# Design review: a minibinder against a DUF4262 domain-containing protein

A tryptophan in the last helix of the target, a DUF4262 domain-containing protein, presents its broad ring at one end of the binding site. From there the site runs along an exposed strand and a proline-rich loop to a sheet face bordered by arginines. The starting binder is an 84-residue minibinder that spans these surfaces with helices and strands.

Target sequence: MCLQCDGWSAAEVERHINNLIEQHGWAFQYVEDPNPRRRFGYTMGLTKRGEPEFLVRGLDMADTNKMFSGFVSAVLDRREHFDNGHTANWVDGRLLYFSTMRGATKYALGAYARYGHGTRVLEIHFMDREVPPVTPALRFNPVSTPAGYGPAAARKRWEQEA

Starting binder sequence: MILPVELVFHNGEIARYNAELSDEDLEKMKKAAYEWYGDIPEEEAYNIVEMQAIHHIHKMAAKQSDEIKIVTVAGFSLDAEELR

Modelled complex:
């Protein structure tokens, strides 16, 4: 539920968030937008424990809460750590990527207001993110596939296309 | 854009490549990100393109051979079976 949509002042929302962080170790902010693709949520509170905050785009509030609850439980209850380059599975089996969010200061405003430059934000991406595909023409240039030494390896056909 | 790729085969052999995305395709993909999301910072459009390219490379690599065990692209490692 969006508390500002229910007529709460910014100060009332802030106090509520502070209470949630105090009681549970975390909270999240959901940011509405007329364009569903621009909606996002982010966590607060994890930075105090030396962990990154999470951010996700394009989900409704219920799914955002569900996703954060799962990963925050992994961090707070199971002592798991997430960083750039990590992957996971969503509840429906879809693959997720975690990446350091550059420019997070424009989005995770509440987290940066609380923790400043110590804030790290990991964006959670669905692997098949809903951006209309533009199929890239990729060139694959070999780096360390030395000829004549070591075991014969199956070569990728794509080397011939580079 | 250049993305490092590492293929680990079941027999323990390792192949490494640099996957190159041309500046022309990078700009086309950034344009698609702007069209999809609207007004977003350029560094965000770049990140979107990077993650899309990483995903595309993962799928391409996993389909090249059943002998591939692990595909790593720009630090993102996945079992090839999960990509097939």
């Amino acid at each position: 539920m969006c508390l500002q949509c229910d007529g709460w002042s910014a100060a009332e929302v802030e106090r509520h968030i502070n209470n949630l962080i105090e009681q549970h170790g975390w909270a999240f902010q959901y940011v509405e937008d007329p364009n569903p693709r621009r909606r996002f949520g982010y966590t607060m509170g994890l930075t105090k424990r030396g962990e990154p905050e999470f951010l996700v785009r394009g989900l409704d509030m219920a799914d955002t809460n569900k996703m954060f609850s799962g990963f925050v439980s992994a961090v707070l209850d199971r002592r798991e750590h997430f960083d750039n380059g990590h992957t996971a599975n969503w509840v429906d089996g879809r693959l997720l990527y975690f990446s350091t969010m550059r420019g997070a200061t424009k989005y995770a405003l509440g987290a940066y207001a609380r923790y400043g430059h110590g804030t790290r934000v990991l964006e959670i991406h669905f692997m098949d993110r809903e951006v209309p595909p533009v199929t890239p023409a990729l060139r694959f240039n070999p780096v360390s596939t030395p000829a004549g030494y070591g075991p014969a390896a199956a070569r990728k056909r794509w080397e011939q296309e580079a | 854009m250049i993305l490092p790729v590492e293929l680990v085969f079941h027999n323990g052999e390792i192949a490494r490549y640099n996957a190159e995305l041309s500046d022309e395709d990078l700009e086309k993909m950034k344009k698609a990100a702007y069209e999809w999301y609207g007004d977003i910072p350029e560094e965000e459009a770049y990140n979107i393109v990077e993650m899309q390219a990483i995903h595309h490379i993962h799928k391409m690599a996993a389909k090249q051979s059943d002998e591939i065990k692990i595909v790593t692209v720009a630090g993102f490692s996945l079992d090839a079976e999960e990509l097939r």

All structures and changes in binding described here are computed, not measured. Each variant adds one mutation to the template, meaning the best design so far, which at first is the starting binder.

## R16D

Binder R16, in strand 2, pairs backbone to backbone with target V143. The predicted verdict on R16D is greatly reduced binding. No reliable bound arrangement emerges, so there are no new contacts to inspect. Aspartate can make the same backbone bonds, but it is a poor strand former and reverses the charge, either of which may unsettle the pairing.

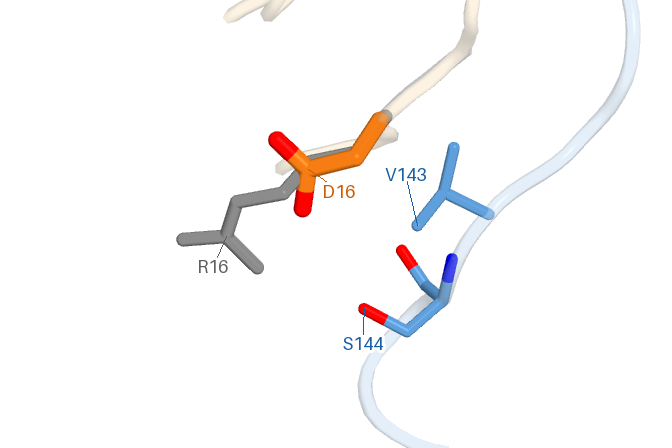
R16D beside target V143 and S144, with the old side chain in gray, the new one in orange and target residues in blue. Each close-up shows one of several predicted models, with close polar atoms joined by dashes; the text follows the consensus of the predictions, so the two can differ.

## M29W

Binder M29, in helix 1, rests against V134 and P136 of the target's proline-rich loop. Basically, M29W pushes predicted binding downward. Tryptophan keeps those partners and adds target T135, but binder L21 loses touch with target P136. Methionine's size and flexibility probably fit this loop better than a large, rigid ring does.

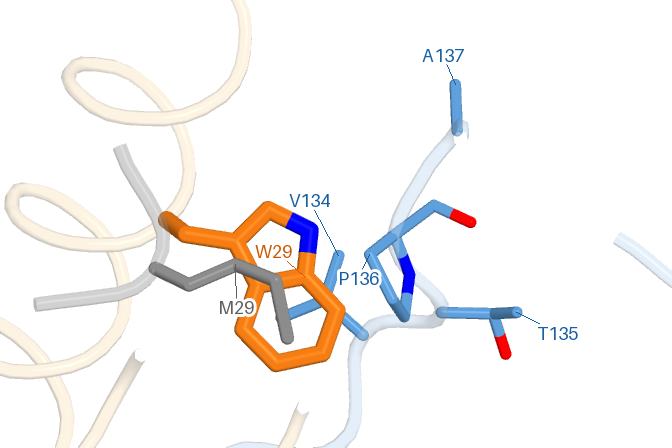
M29W with target V134, T135, P136 and A137.

## H56F

Binder H56 reaches target P136 from helix 2. Against the target, the H56F variant is predicted to perform worse than the template. Phenylalanine extends to target T135 and L138, while binder M29 leaves target P136 and binder H58 loses its hydrogen bond to target Y97. The added nonpolar contact seems to come at the expense of the surrounding fit.

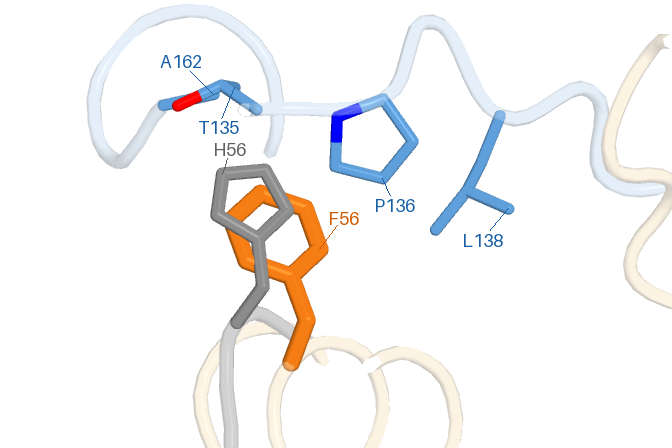
H56F with target T135, P136, L138 and A162.

## L21F

Binder L21, in strand 2, lies against target P136 and L138. L21F yields a binder expected to grip the target far less firmly than the template does. The complex can no longer be modelled with confidence. One plausible reason is that a flat aromatic ring cannot fit the space that leucine fills.

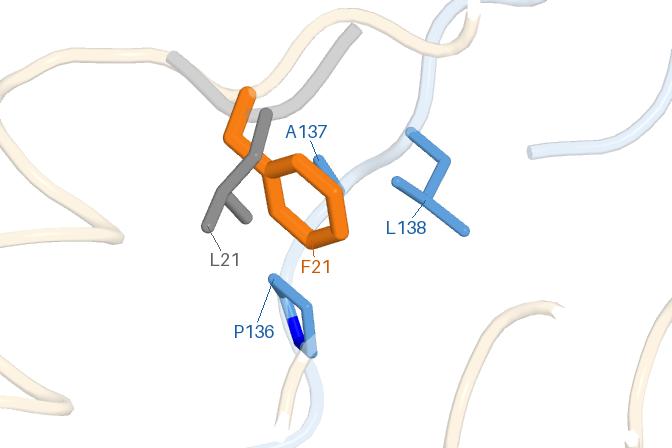
L21F with target P136, A137 and L138.

## E20L

Binder E20, also in strand 2, hydrogen-bonds through its backbone to that of target R139. The computed verdict on E20L is reduced binding. Leucine preserves the pairing and leans on R139, although binder H58 and L78 lose interactions with target Y97. An acidic side chain likely suits the neighbouring arginine better than a nonpolar one.

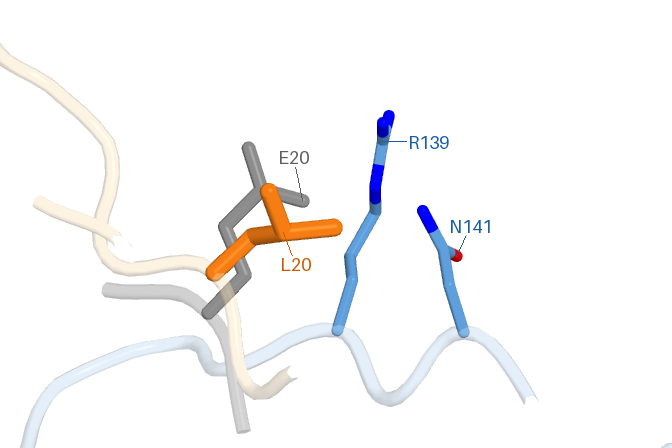
E20L with target R139 and N141.

## M51A

Binder M51, in helix 2, sits on Y97 and H125 of the target's sheet. In essence, M51A pushes predicted binding sharply downward. The variant has no dependable placement on the target. Alanine is presumably too short to reach these rings, leaving a gap where methionine supplies close packing.

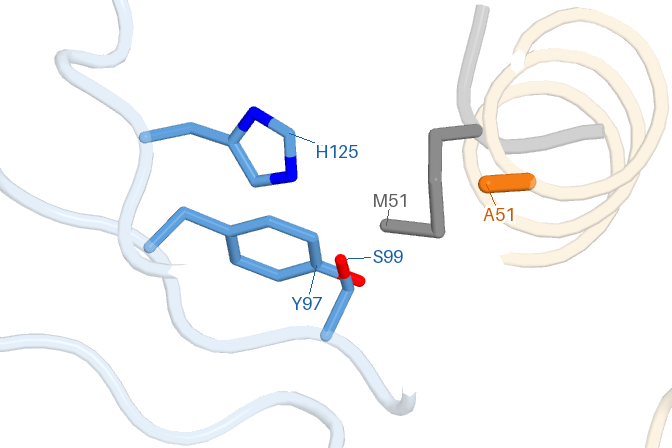
M51A with target Y97, S99 and H125.

## E13Q

Binder E13, in strand 2, has no consistent contact with the target in the template. The E13Q variant is predicted to perform far worse against the target than the template. Its bound position is uncertain, and the contacts do not explain the result. Loss of the negative charge may matter, but that is conjecture.

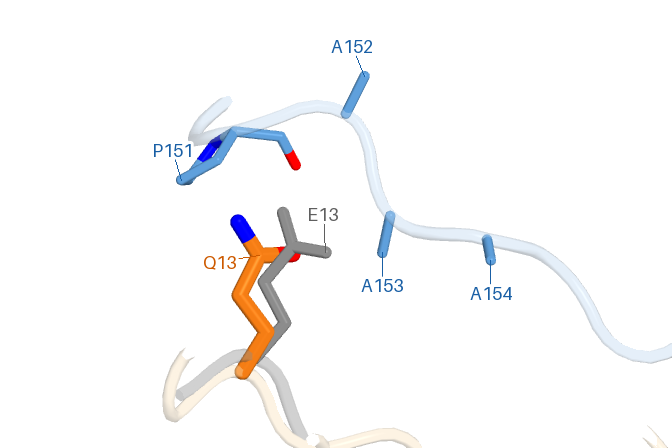
E13Q laid onto the earlier design's pose, with target P151, A152, A153 and A154.

## I57V

Binder I57, in helix 2, nestles against target L138 and F140. I57V yields a binder whose modelled grip is much weaker than the template's. Valine still touches both residues, but binder A61 parts from target W158, and binder L83 from target M127. The smaller side chain may fill this hydrophobic patch less snugly and shift how the helix sits.

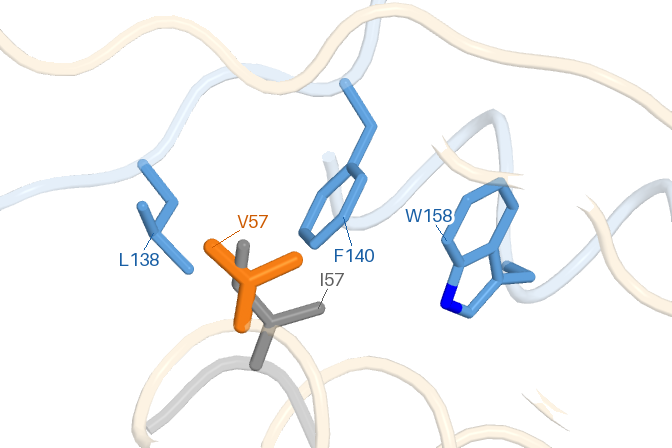
I57V with target L138, F140 and W158.

## E20W

This mutation puts tryptophan in place of binder E20, the backbone partner of target R139. The predicted verdict on E20W is severely reduced binding. No trustworthy complex results. As with leucine, the negative charge beside R139 disappears, and the ring's bulk may further obstruct strand pairing.

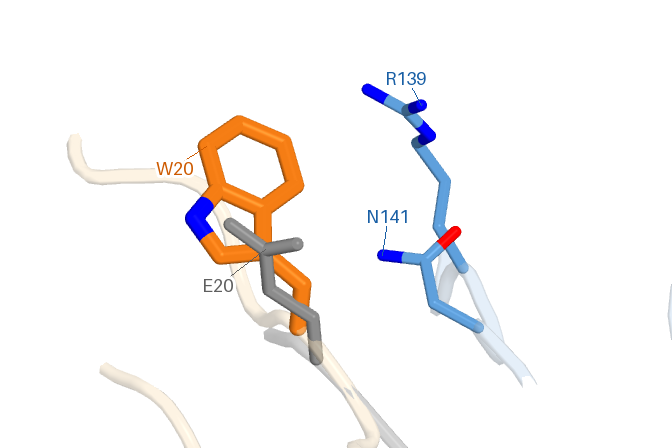
E20W with target R139 and N141.

## L7Q

Binder L7, in strand 1, touches W158, the tryptophan in the target's last helix. Put simply, L7Q moves computed binding downward. Glutamine only grazes target Y149 and W158, and binder Y17 trades target F140 and W158 for Y149. A polar amide is probably a poorer partner than leucine for this aromatic cluster.

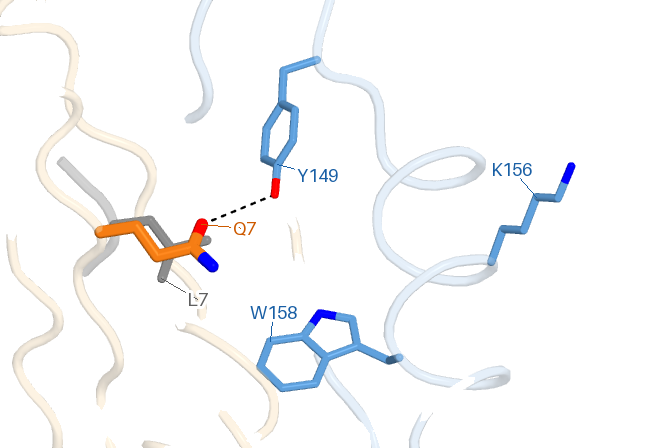
L7Q with target Y149, K156 and W158.

## L78V

Binder L78, in strand 4, contacts target T87, L95, Y97 and M127. Against the target, the L78V variant is predicted to outperform the template, and it becomes the new template. Valine retains only target L95, while binder R16 settles against target V143 and binder E43 against target R102. Local contacts do not explain the gain. Valine's preference for strands, or an easier seating of the binder, may contribute.

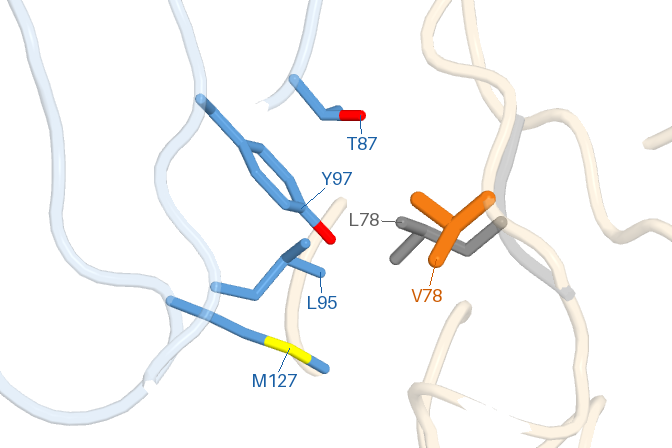
L78V with target T87, L95, Y97 and M127.

## N47Q

Binder N47, in helix 2, hydrogen-bonds to target R102. N47Q yields a binder predicted to hold the target about as firmly as the template, so it is not carried forward. Glutamine bonds to the backbone of target T100 and R102 and lies along R102, but binder Q52 loses its bond to the backbone of target P132. These changes may roughly cancel.

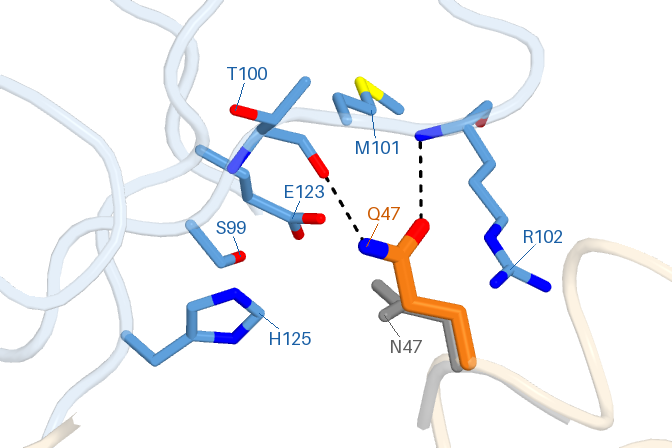
N47Q with target T100, R102 and neighbouring residues.

## H55Q

In the template, binder H55 of helix 2 touches target Y97 and M127 and hydrogen-bonds to the M127 backbone. The computed verdict on H55Q is improved binding, and it joins L78V in the template. Glutamine keeps that packing but bonds to the backbone of target F126 instead. Its flexible amide may find better hydrogen-bond geometry than the ring, outweighing losses elsewhere such as binder E43's bond to target G103.

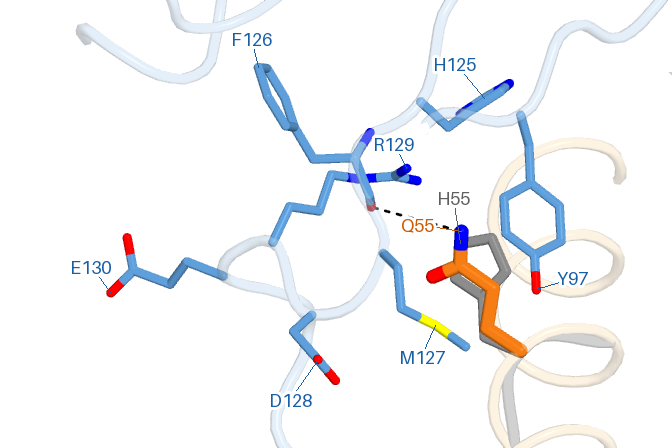
H55Q with target Y97, F126, M127 and neighbouring residues.

## A15T

Binder A15, in strand 2, meets target T145. Basically, A15T leaves predicted binding about where it is, and the template keeps alanine. Threonine makes no lasting target contact, and binder R16 gains a hydrogen bond to target T145 while losing its backbone bond to S144. This end of the strand appears to exchange one arrangement for a comparable one.

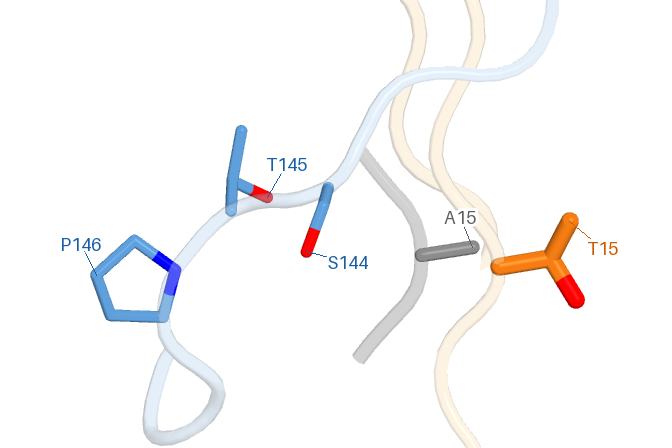
A15T with target S144, T145 and P146.

## M29A

Here alanine replaces binder M29, which covers target V134 and P136. Against the target, the M29A variant is expected to fare far worse than the template. Alanine has no stable contact with the loop, and binder L21 and H56 lose target L138 and P136, respectively. Taken with M29W, this suggests that the position needs enough length to reach the loop without the bulk to displace its neighbours.

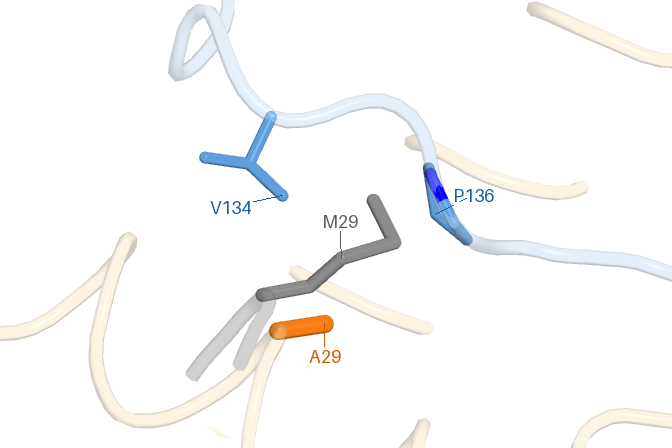
M29A with target V134 and P136.

## The final design: L78V and H55Q

The best design overall carries L78V and H55Q. Its predicted binding is far better than that of the starting binder, and its interface is modelled with confidence.

Final binder sequence: MILPVELVFHNGEIARYNAELSDEDLEKMKKAAYEWYGDIPEEEAYNIVEMQAIQHIHKMAAKQSDEIKIVTVAGFSVDAEELR

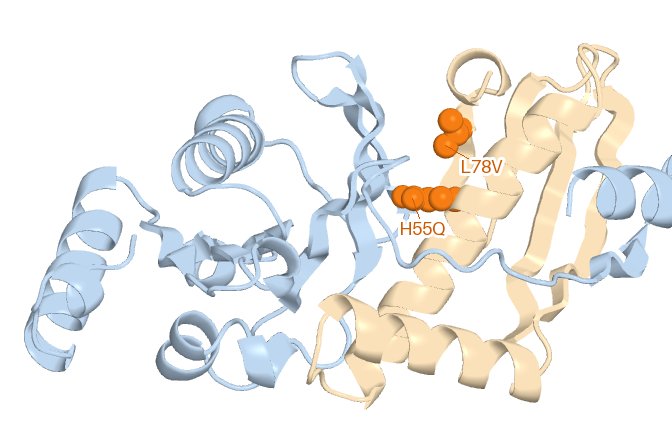
The whole final complex, with the target in pale blue, the binder in pale orange and the side chains from L78V and H55Q as orange spheres.

## What this target wants from a binder

The predictions favor a binder strand that pairs with target R139 to S144 through the backbones of binder R16, N18 and E20. Side chains matter here too. Arginine is preferred to aspartate at 16, and glutamate to leucine or tryptophan at 20, where it forms a salt bridge with target R139 in the final design. Glutamate is also preferred to glutamine at 13, for reasons that remain unclear.

They also favor closely fitted nonpolar side chains: binder L21, M29 and I57 along target V134, P136, L138 and F140, binder M51 on target Y97 and H125, and leucine at binder position 7 near target W158. Changes to avoid are shortening 29, 51 or 57, introducing tryptophan at 29 or phenylalanine at 21 or 56, and placing a polar amide at 7.

On the target's sheet, the predictions favor a compact valine at binder position 78 and a glutamine at 55 that reaches the backbone of target F126. Glutamine at binder position 47 and threonine at 15 are tolerated, with no clear predicted benefit.